# Mutating a nanobody against a DUF5615 domain-containing protein

The target is a DUF5615 domain-containing protein from the Terrabacteria group: MRLLLDAHFDPAVARTLRERGHDVMAAVDLGPEVYQASDAELLEFAAAESRALVTRNVRDFVLLHAEWLAQERSHAGIILVHTRTIPQGERGAEIRALERLLRKPPAVDLADSVIWLRP

The starting nanobody, numbered sequentially along its chain: QVQLVESGGGLVQPGGSLRLSCAASGIDSDVVIPGWYRQAPGKQRELVARSFDDGDTYYADSVKGRFTISRDNDKSTVYLQMNSLKPEDTAVYYCNILWLDDETGFLLASWGQGTQVTVSS

Predicted complex (target, then binder):
Amino acid sequence: MRLLLDAHFDPAVARTLRERGHDVMAAVDLGPEVYQASDAELLEFAAAESRALVTRNVRDFVLLHAEWLAQERSHAGIILVHTRTIPQGERGAEIRALERLLRKPPAVDLADSVIWLRP
Amino acid sequence: QVQLVESGGGLVQPGGSLRLSCAASGIDSDVVIPGWYRQAPGKQRELVARSFDDGDTYYADSVKGRFTISRDNDKSTVYLQMNSLKPEDTAVYYCNILWLDDETGFLLASWGQGTQVTVSS
């Protein structure tokens, strides 16, 4: 499973997961064309790289997902992080939840799917 | 088994009002994100309104200020109040509910069969 963290994540989260052998990138490390991209452009980039997009922007990515399905456009998955369950800025909690998912991924492919990250 | 049943459609004159209802059964989830789509003849299905888990809402620009999505969680029912109706609102309206499957973590989608709304003088 390959991940892209949106620009609201601290790049240290991606770095720590990479040091542990996971294929995780942070948008803030990929230059302004990625971290300043619109939500649609970011999802396009993630899809082209076969990365599931990790985001806290629940509203906009639920809407974008529904739009893409209606247009028969494909993505490699969207992983929603709820601030009430994993507070923003809690890097340890973010790392633990993401690594748990990476070590035991769903049996079903994440393509064209939206999932909630479990704490 | 998830089942969504829409009602409240019909024929109405321009400027009139309708209230669509969507009765949901079989959803056992803490995260429920209901919405309404519509499809006019020869057009793609479009999202009209959505109610998010945190109380935020979305409305298509063409319906802002005229349509209101609401829910009654005790009745497992979603509503679309449609005011100041125009001929351009003529479409089949579909209830759509996104909901969390607690076992898998997946956000699943369920659809109703649709209800016809016709705005004609």

Nothing here was tested at the bench, so every structure and every effect on binding is a prediction.

## F106Y

The binder's F106, in CDR3, rests against target residues P106, L110, S113 and I115. How would F106Y change engagement with the target?

It is predicted to weaken engagement, so the starting design remains the current lead. No reliable binding pose emerges, but a plausible reason is that this mostly nonpolar patch accommodates a hydroxyl poorly.

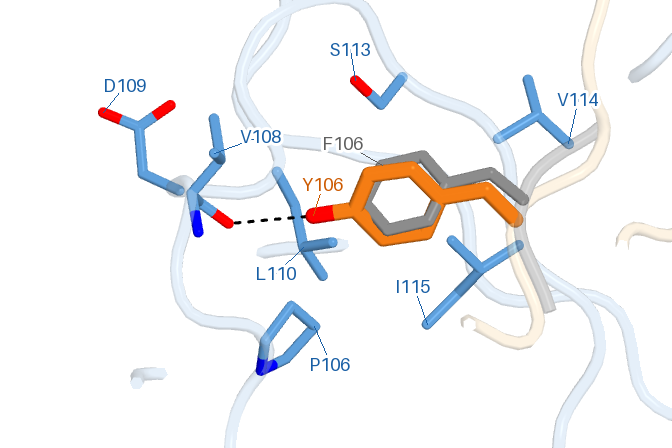
F106Y beside target P106, L110, S113 and I115, with the old side chain gray, the new one orange and target residues blue. Dashes in these pictures mark polar contacts in a single prediction; the text follows the consensus of the predictions, so the two can differ.

## I33F/D53E

The binder's I33, in CDR1, makes no consistent contact, while D53, in CDR2, forms a salt bridge with target R84. Does I33F/D53E retain less affinity than the current lead?

No, it is predicted to hold far more, and it becomes the lead. F33 lies against target V58 and W116. E53 keeps the salt bridge and also reaches target H82, packing and hydrogen bonding there. Both larger side chains seem to fill unused space, though their contributions cannot be separated.

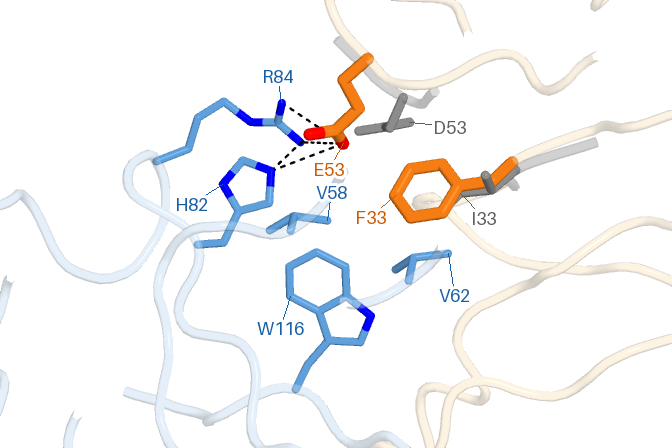
I33F/D53E with target V58, H82, R84 and W116.

## G105K/L107I

In CDR3, G105 and L107 hydrogen bond backbone to backbone with target W116 and V114 respectively, and L107 also packs against V114. Does G105K/L107I make a weaker binder?

Yes, a much weaker one in the prediction, so it is dropped. Both backbone bonds survive and both new side chains touch target W116, while the binder's F33 trades W116 for target V62. K105 also presses against target R118, and repulsion between those positive charges is a likely cause.

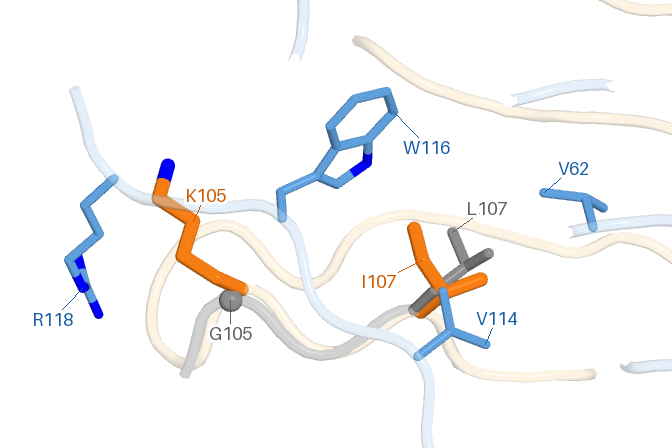
G105K/L107I with target V114, W116 and R118.

## E53T/T104D

The binder's E53 engages target H82 and R84, whereas T104, in CDR3, only grazes target R118. What is the effect of E53T/T104D on binding?

Predicted binding suffers badly, and the lead stands. T53 holds no lasting contact, and D104 still only grazes R118 despite its complementary charge. The binder's F33 picks up target V62, but that probably cannot offset a threonine too short to reach H82.

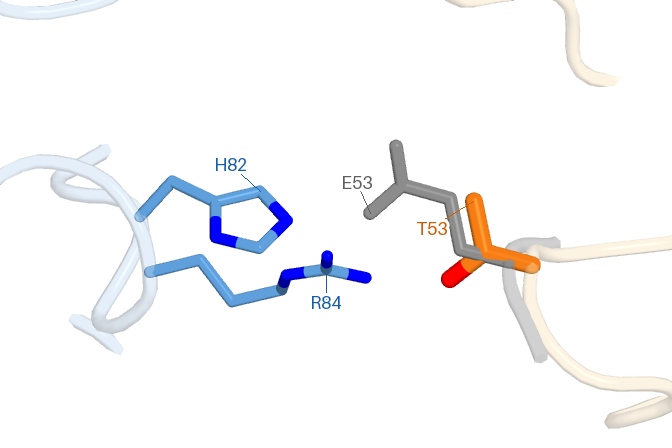
E53T near target H82 and R84.

## Y58F

The binder's Y58, in CDR2, leans on L63 in a target helix. How would Y58F change engagement?

Modelled engagement is about the same, and Y58 stays. F58 still meets L63, suggesting that the ring matters more than the hydroxyl. The salt bridge from the binder's E53 to target R84 disappears with little apparent cost.

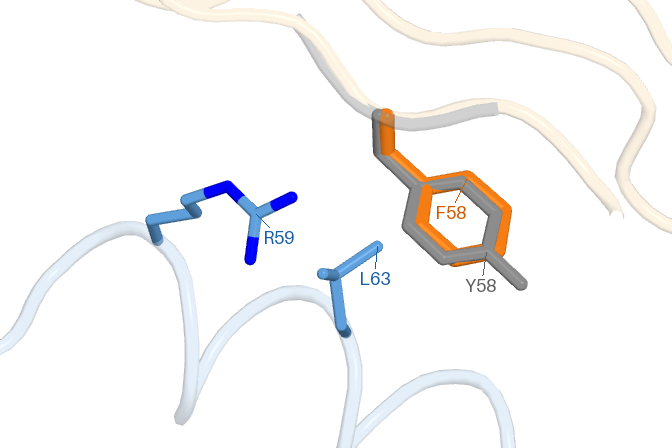
Y58F with target R59 and L63.

## L100V

The binder's L100, in CDR3, sits against target W116. Does L100V retain less affinity?

No, its predicted affinity is higher, and it becomes the lead. V100 touches the same tryptophan, so the contacts do not explain the gain. A smaller side chain may simply fit better beside that ring.

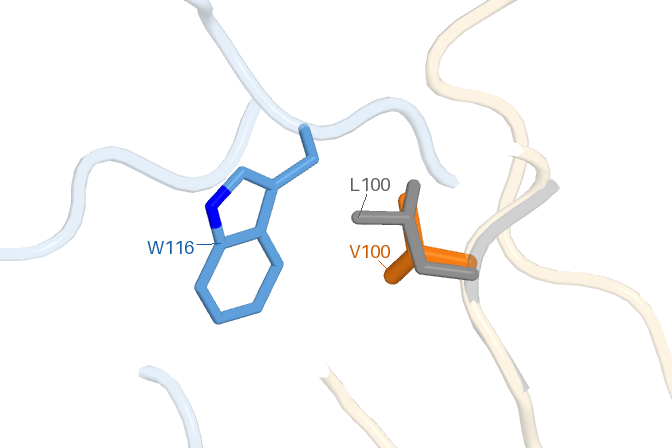
L100V against target W116.

## E53Q/L107Y

In the current lead, E53 packs and hydrogen bonds with target H82, and L107 holds target V114 through both backbone and side chain. Does E53Q/L107Y make a weaker binder?

Yes, far weaker by prediction, and it is discarded. There is no trustworthy pose to interpret. Tyrosine may be too bulky beside V114, but a contribution from Q53 cannot be excluded.

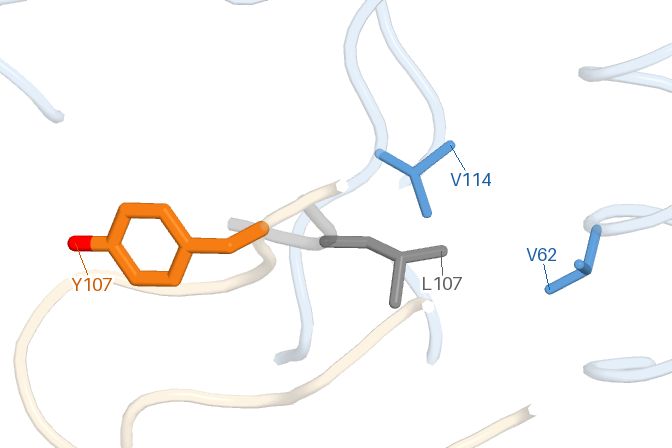
L107Y near target V62 and V114, with the variant laid onto the earlier design's pose.

## D101M/L107P

The binder's D101, in CDR3, just brushes target R118, while L107 pairs with the target strand at V114. What does D101M/L107P do to binding?

Computed binding falls sharply, so neither mutation is kept. The pose shifts, bringing the binder's M101, L98 and W111 against target I115, V62 and L69 respectively. P107 has no stable contact, G105 loses its backbone bond to target W116, and F106 leaves target S113. Proline has no backbone NH to donate and fits strands poorly, so it probably disrupts the pairing.

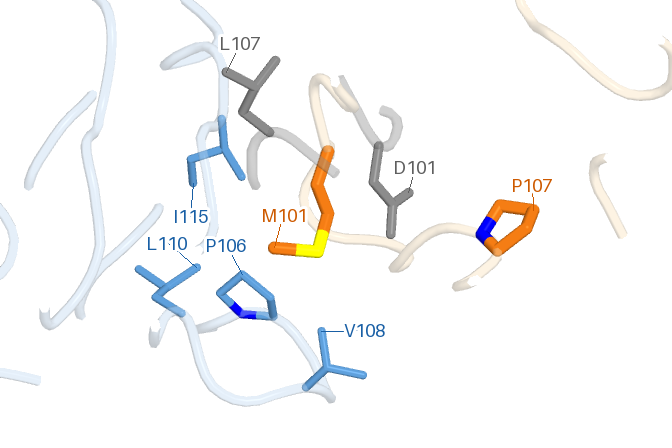
D101M/L107P near target P106, L110 and I115, with the old binder laid onto the new pose.

## G105Y/F106G

The binder's G105 bonds to the backbone of target W116, and F106 covers the patch around target L110 and I115. How would G105Y/F106G change engagement?

It weakens predicted engagement, and the lead is unchanged. Y105 keeps the backbone bond and adds packing against target W116 and R118, but G106 only skims target V114 and I115. Moving the aromatic ring one position along apparently fails to compensate for uncovering the patch.

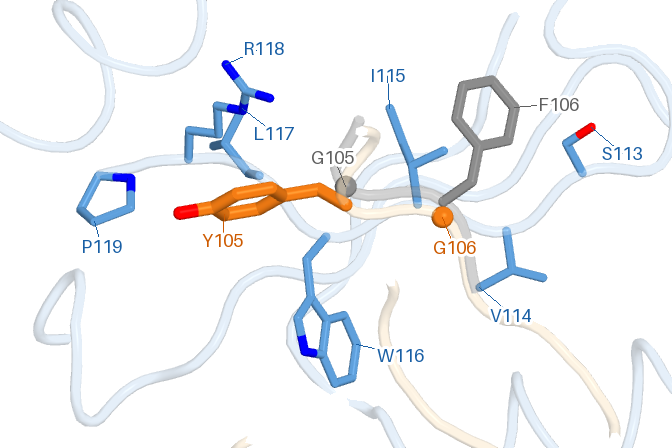
G105Y/F106G along target V114, I115, W116 and R118.

## R50I/F52Y

In CDR2, R50 has no regular partner, while F52 lies across target R59, V62 and L63. Does R50I/F52Y retain less affinity?

No, expected affinity is about the same, and the pair is not adopted. I50 lightly touches the target helix. Y52 stays on R59 and hydrogen bonds to its backbone, but gives up V62 and L63. Elsewhere, the binder's Y37 gains target A66 and A70, Q44 gains target Q71, and F33 loses target V58. These exchanges seem to cancel out.

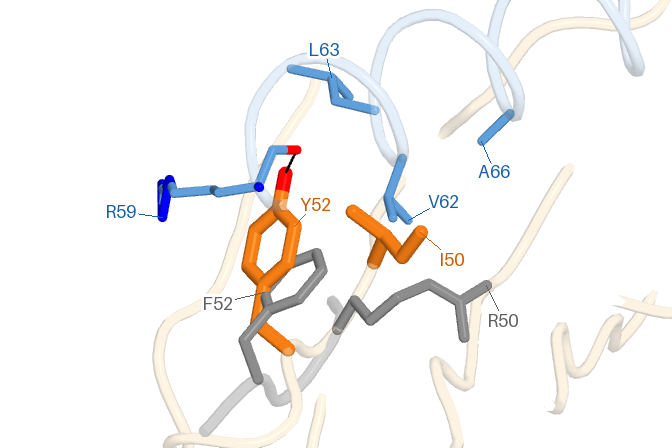
R50I/F52Y beside target R59, V62, L63 and A66.

## F106T/L107Y

The binder's F106 fills the patch by target I115, and L107 sits on target V114. Does F106T/L107Y make a weaker binder?

Yes, it is predicted to be much weaker and is set aside. As with the earlier design carrying Y107, no dependable pose is found. Losing the ring at 106 and adding bulk at 107 could each be responsible.

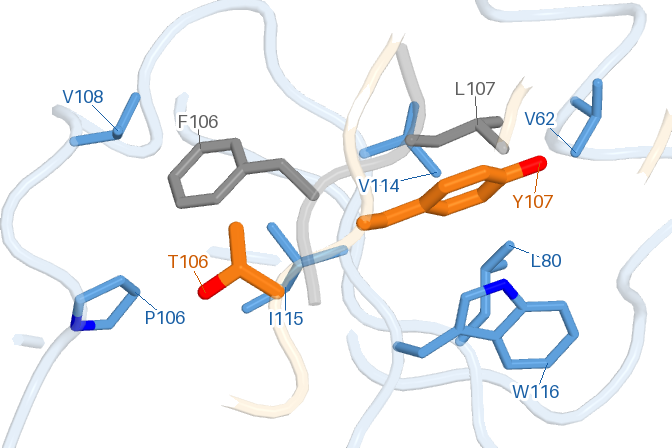
F106T/L107Y with target P106, V114, I115 and W116.

## E53L/D56E

The binder's E53 contacts target H82, and D56, also in CDR2, forms a salt bridge with target R59. What is the effect of E53L/D56E?

Predicted binding improves, making this the current lead. L53 packs against both H82 and W116 of the target, while E56 rests on R59 without the salt bridge. The binder's D30 gains a salt bridge to target R118, and D54 a hydrogen bond to H82. Position 53 evidently needs no charge and may benefit from nonpolar contact with both rings, though neither mutation is tested alone.

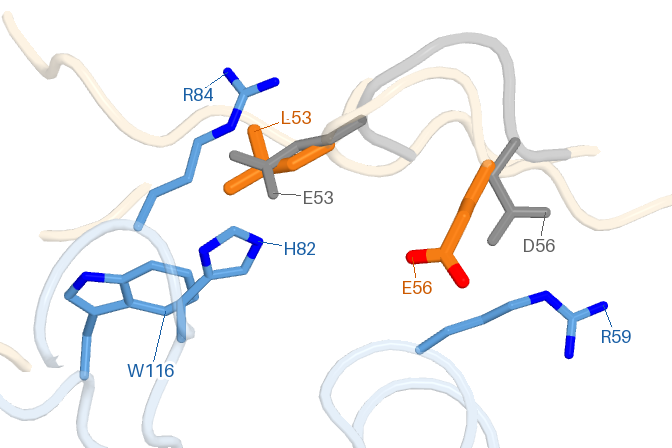
E53L/D56E with target R59, H82, R84 and W116.

## D102V

The binder's D102, in CDR3, now forms a salt bridge with target R118. How would D102V change engagement?

Predicted engagement barely moves, and D102 stays. V102 makes no persistent contact, so the bridge seems to contribute little, perhaps because water competes for both charges.

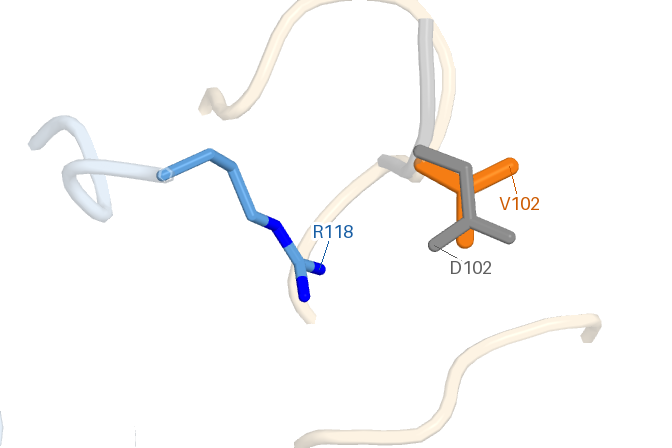
D102V near target R118.

## L107V

The binder's L107 both hydrogen bonds and packs with target V114. Does L107V retain less affinity?

No, it retains about the same in the prediction, and the lead keeps L107. V107 preserves both interactions, although the binder's F33 loses target V58. A smaller aliphatic residue appears sufficient if the backbone pairing holds.

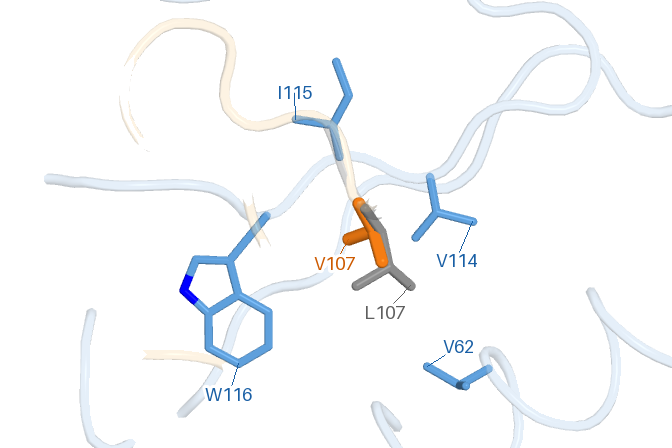
L107V with target V62, V114 and W116.

## Y58F/G105F

The binder's Y58 touches target L63, and G105 bonds to the backbone of target W116. Does Y58F/G105F make a weaker binder?

No, computed binding is essentially unchanged, and the lead stands. F58 keeps L63, and F105 keeps the backbone bond while packing on target R118, which loses its salt bridges to the binder's D30 and D102. Position 105 thus seems to have room, supporting the idea that lysine's problem was charge.

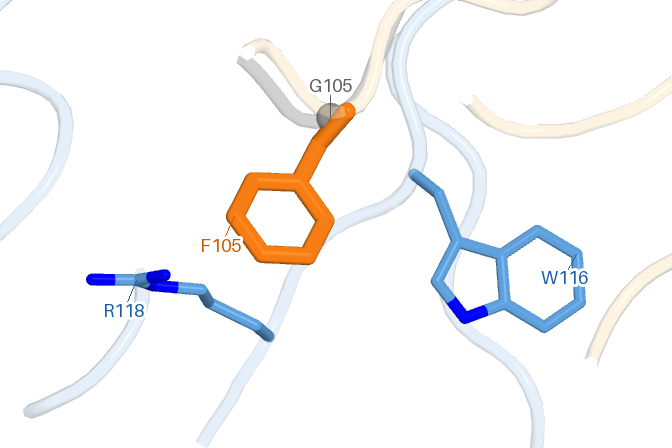
G105F beside target W116 and R118.

## L53I/Y58M

The binder's L53 packs against target H82 and W116, and Y58 against target L63. What does L53I/Y58M do to binding?

Predicted binding suffers, and the design is dropped. Both new side chains keep the same partners, but the binder's T57 loses a backbone hydrogen bond with target R59. Earlier branching at 53 or loss of the ring at 58 may nudge CDR2 out of place.

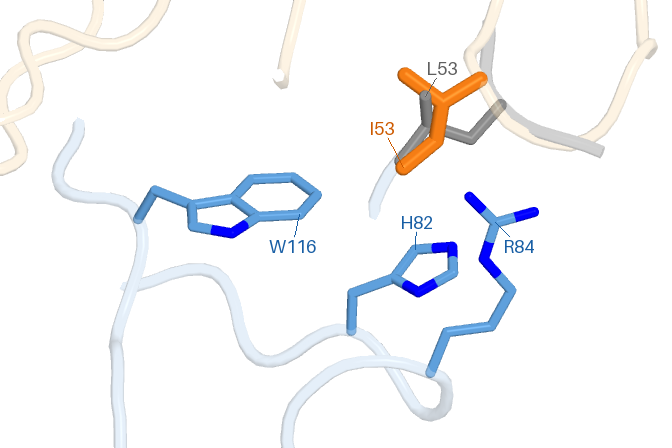
L53I with target H82, R84 and W116.

## What this target wants from a binder

The best design carries I33F/D53L/D56E/L100V relative to the start. It has a confidently modelled interface and is predicted to bind far better.

Its sequence is: QVQLVESGGGLVQPGGSLRLSCAASGIDSDVVFPGWYRQAPGKQRELVARSFLDGETYYADSVKGRFTISRDNDKSTVYLQMNSLKPEDTAVYYCNILWVDDETGFLLASWGQGTQVTVSS

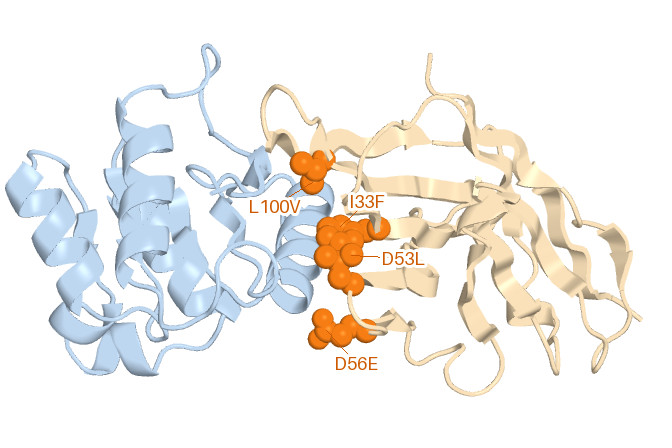
The final complex, with the target pale blue, the binder pale orange and side chains that differ from the start as orange spheres.

The predictions favor a CDR3 that pairs with the target's strand, with binder positions 105 and 107 bonding to the backbone of W116 and V114. Between them, F106 covers target P106, V108, L110, S113 and I115, and every design replacing it fares worse. Position 107 suits leucine or valine, while 105 accepts glycine or phenylalanine.

They also favor nonpolar side chains around target W116, supplied by the binder's V31, F33, L53 and V100. Along the target helix, aromatics at binder positions 52 and 58 cover R59, V62 and L63, supported by E56 and the hydrogen bond from T57. Acidic binder residues meet the target's arginines, D54 at R84 and D30 and D102 at R118, but individual salt bridges often appear expendable.

The predictions argue against tyrosine or a small residue at binder position 106. With less certainty, since these came in paired mutations, they also disfavor proline or tyrosine at 107, threonine at 53, and a positive charge at 105 facing target R118.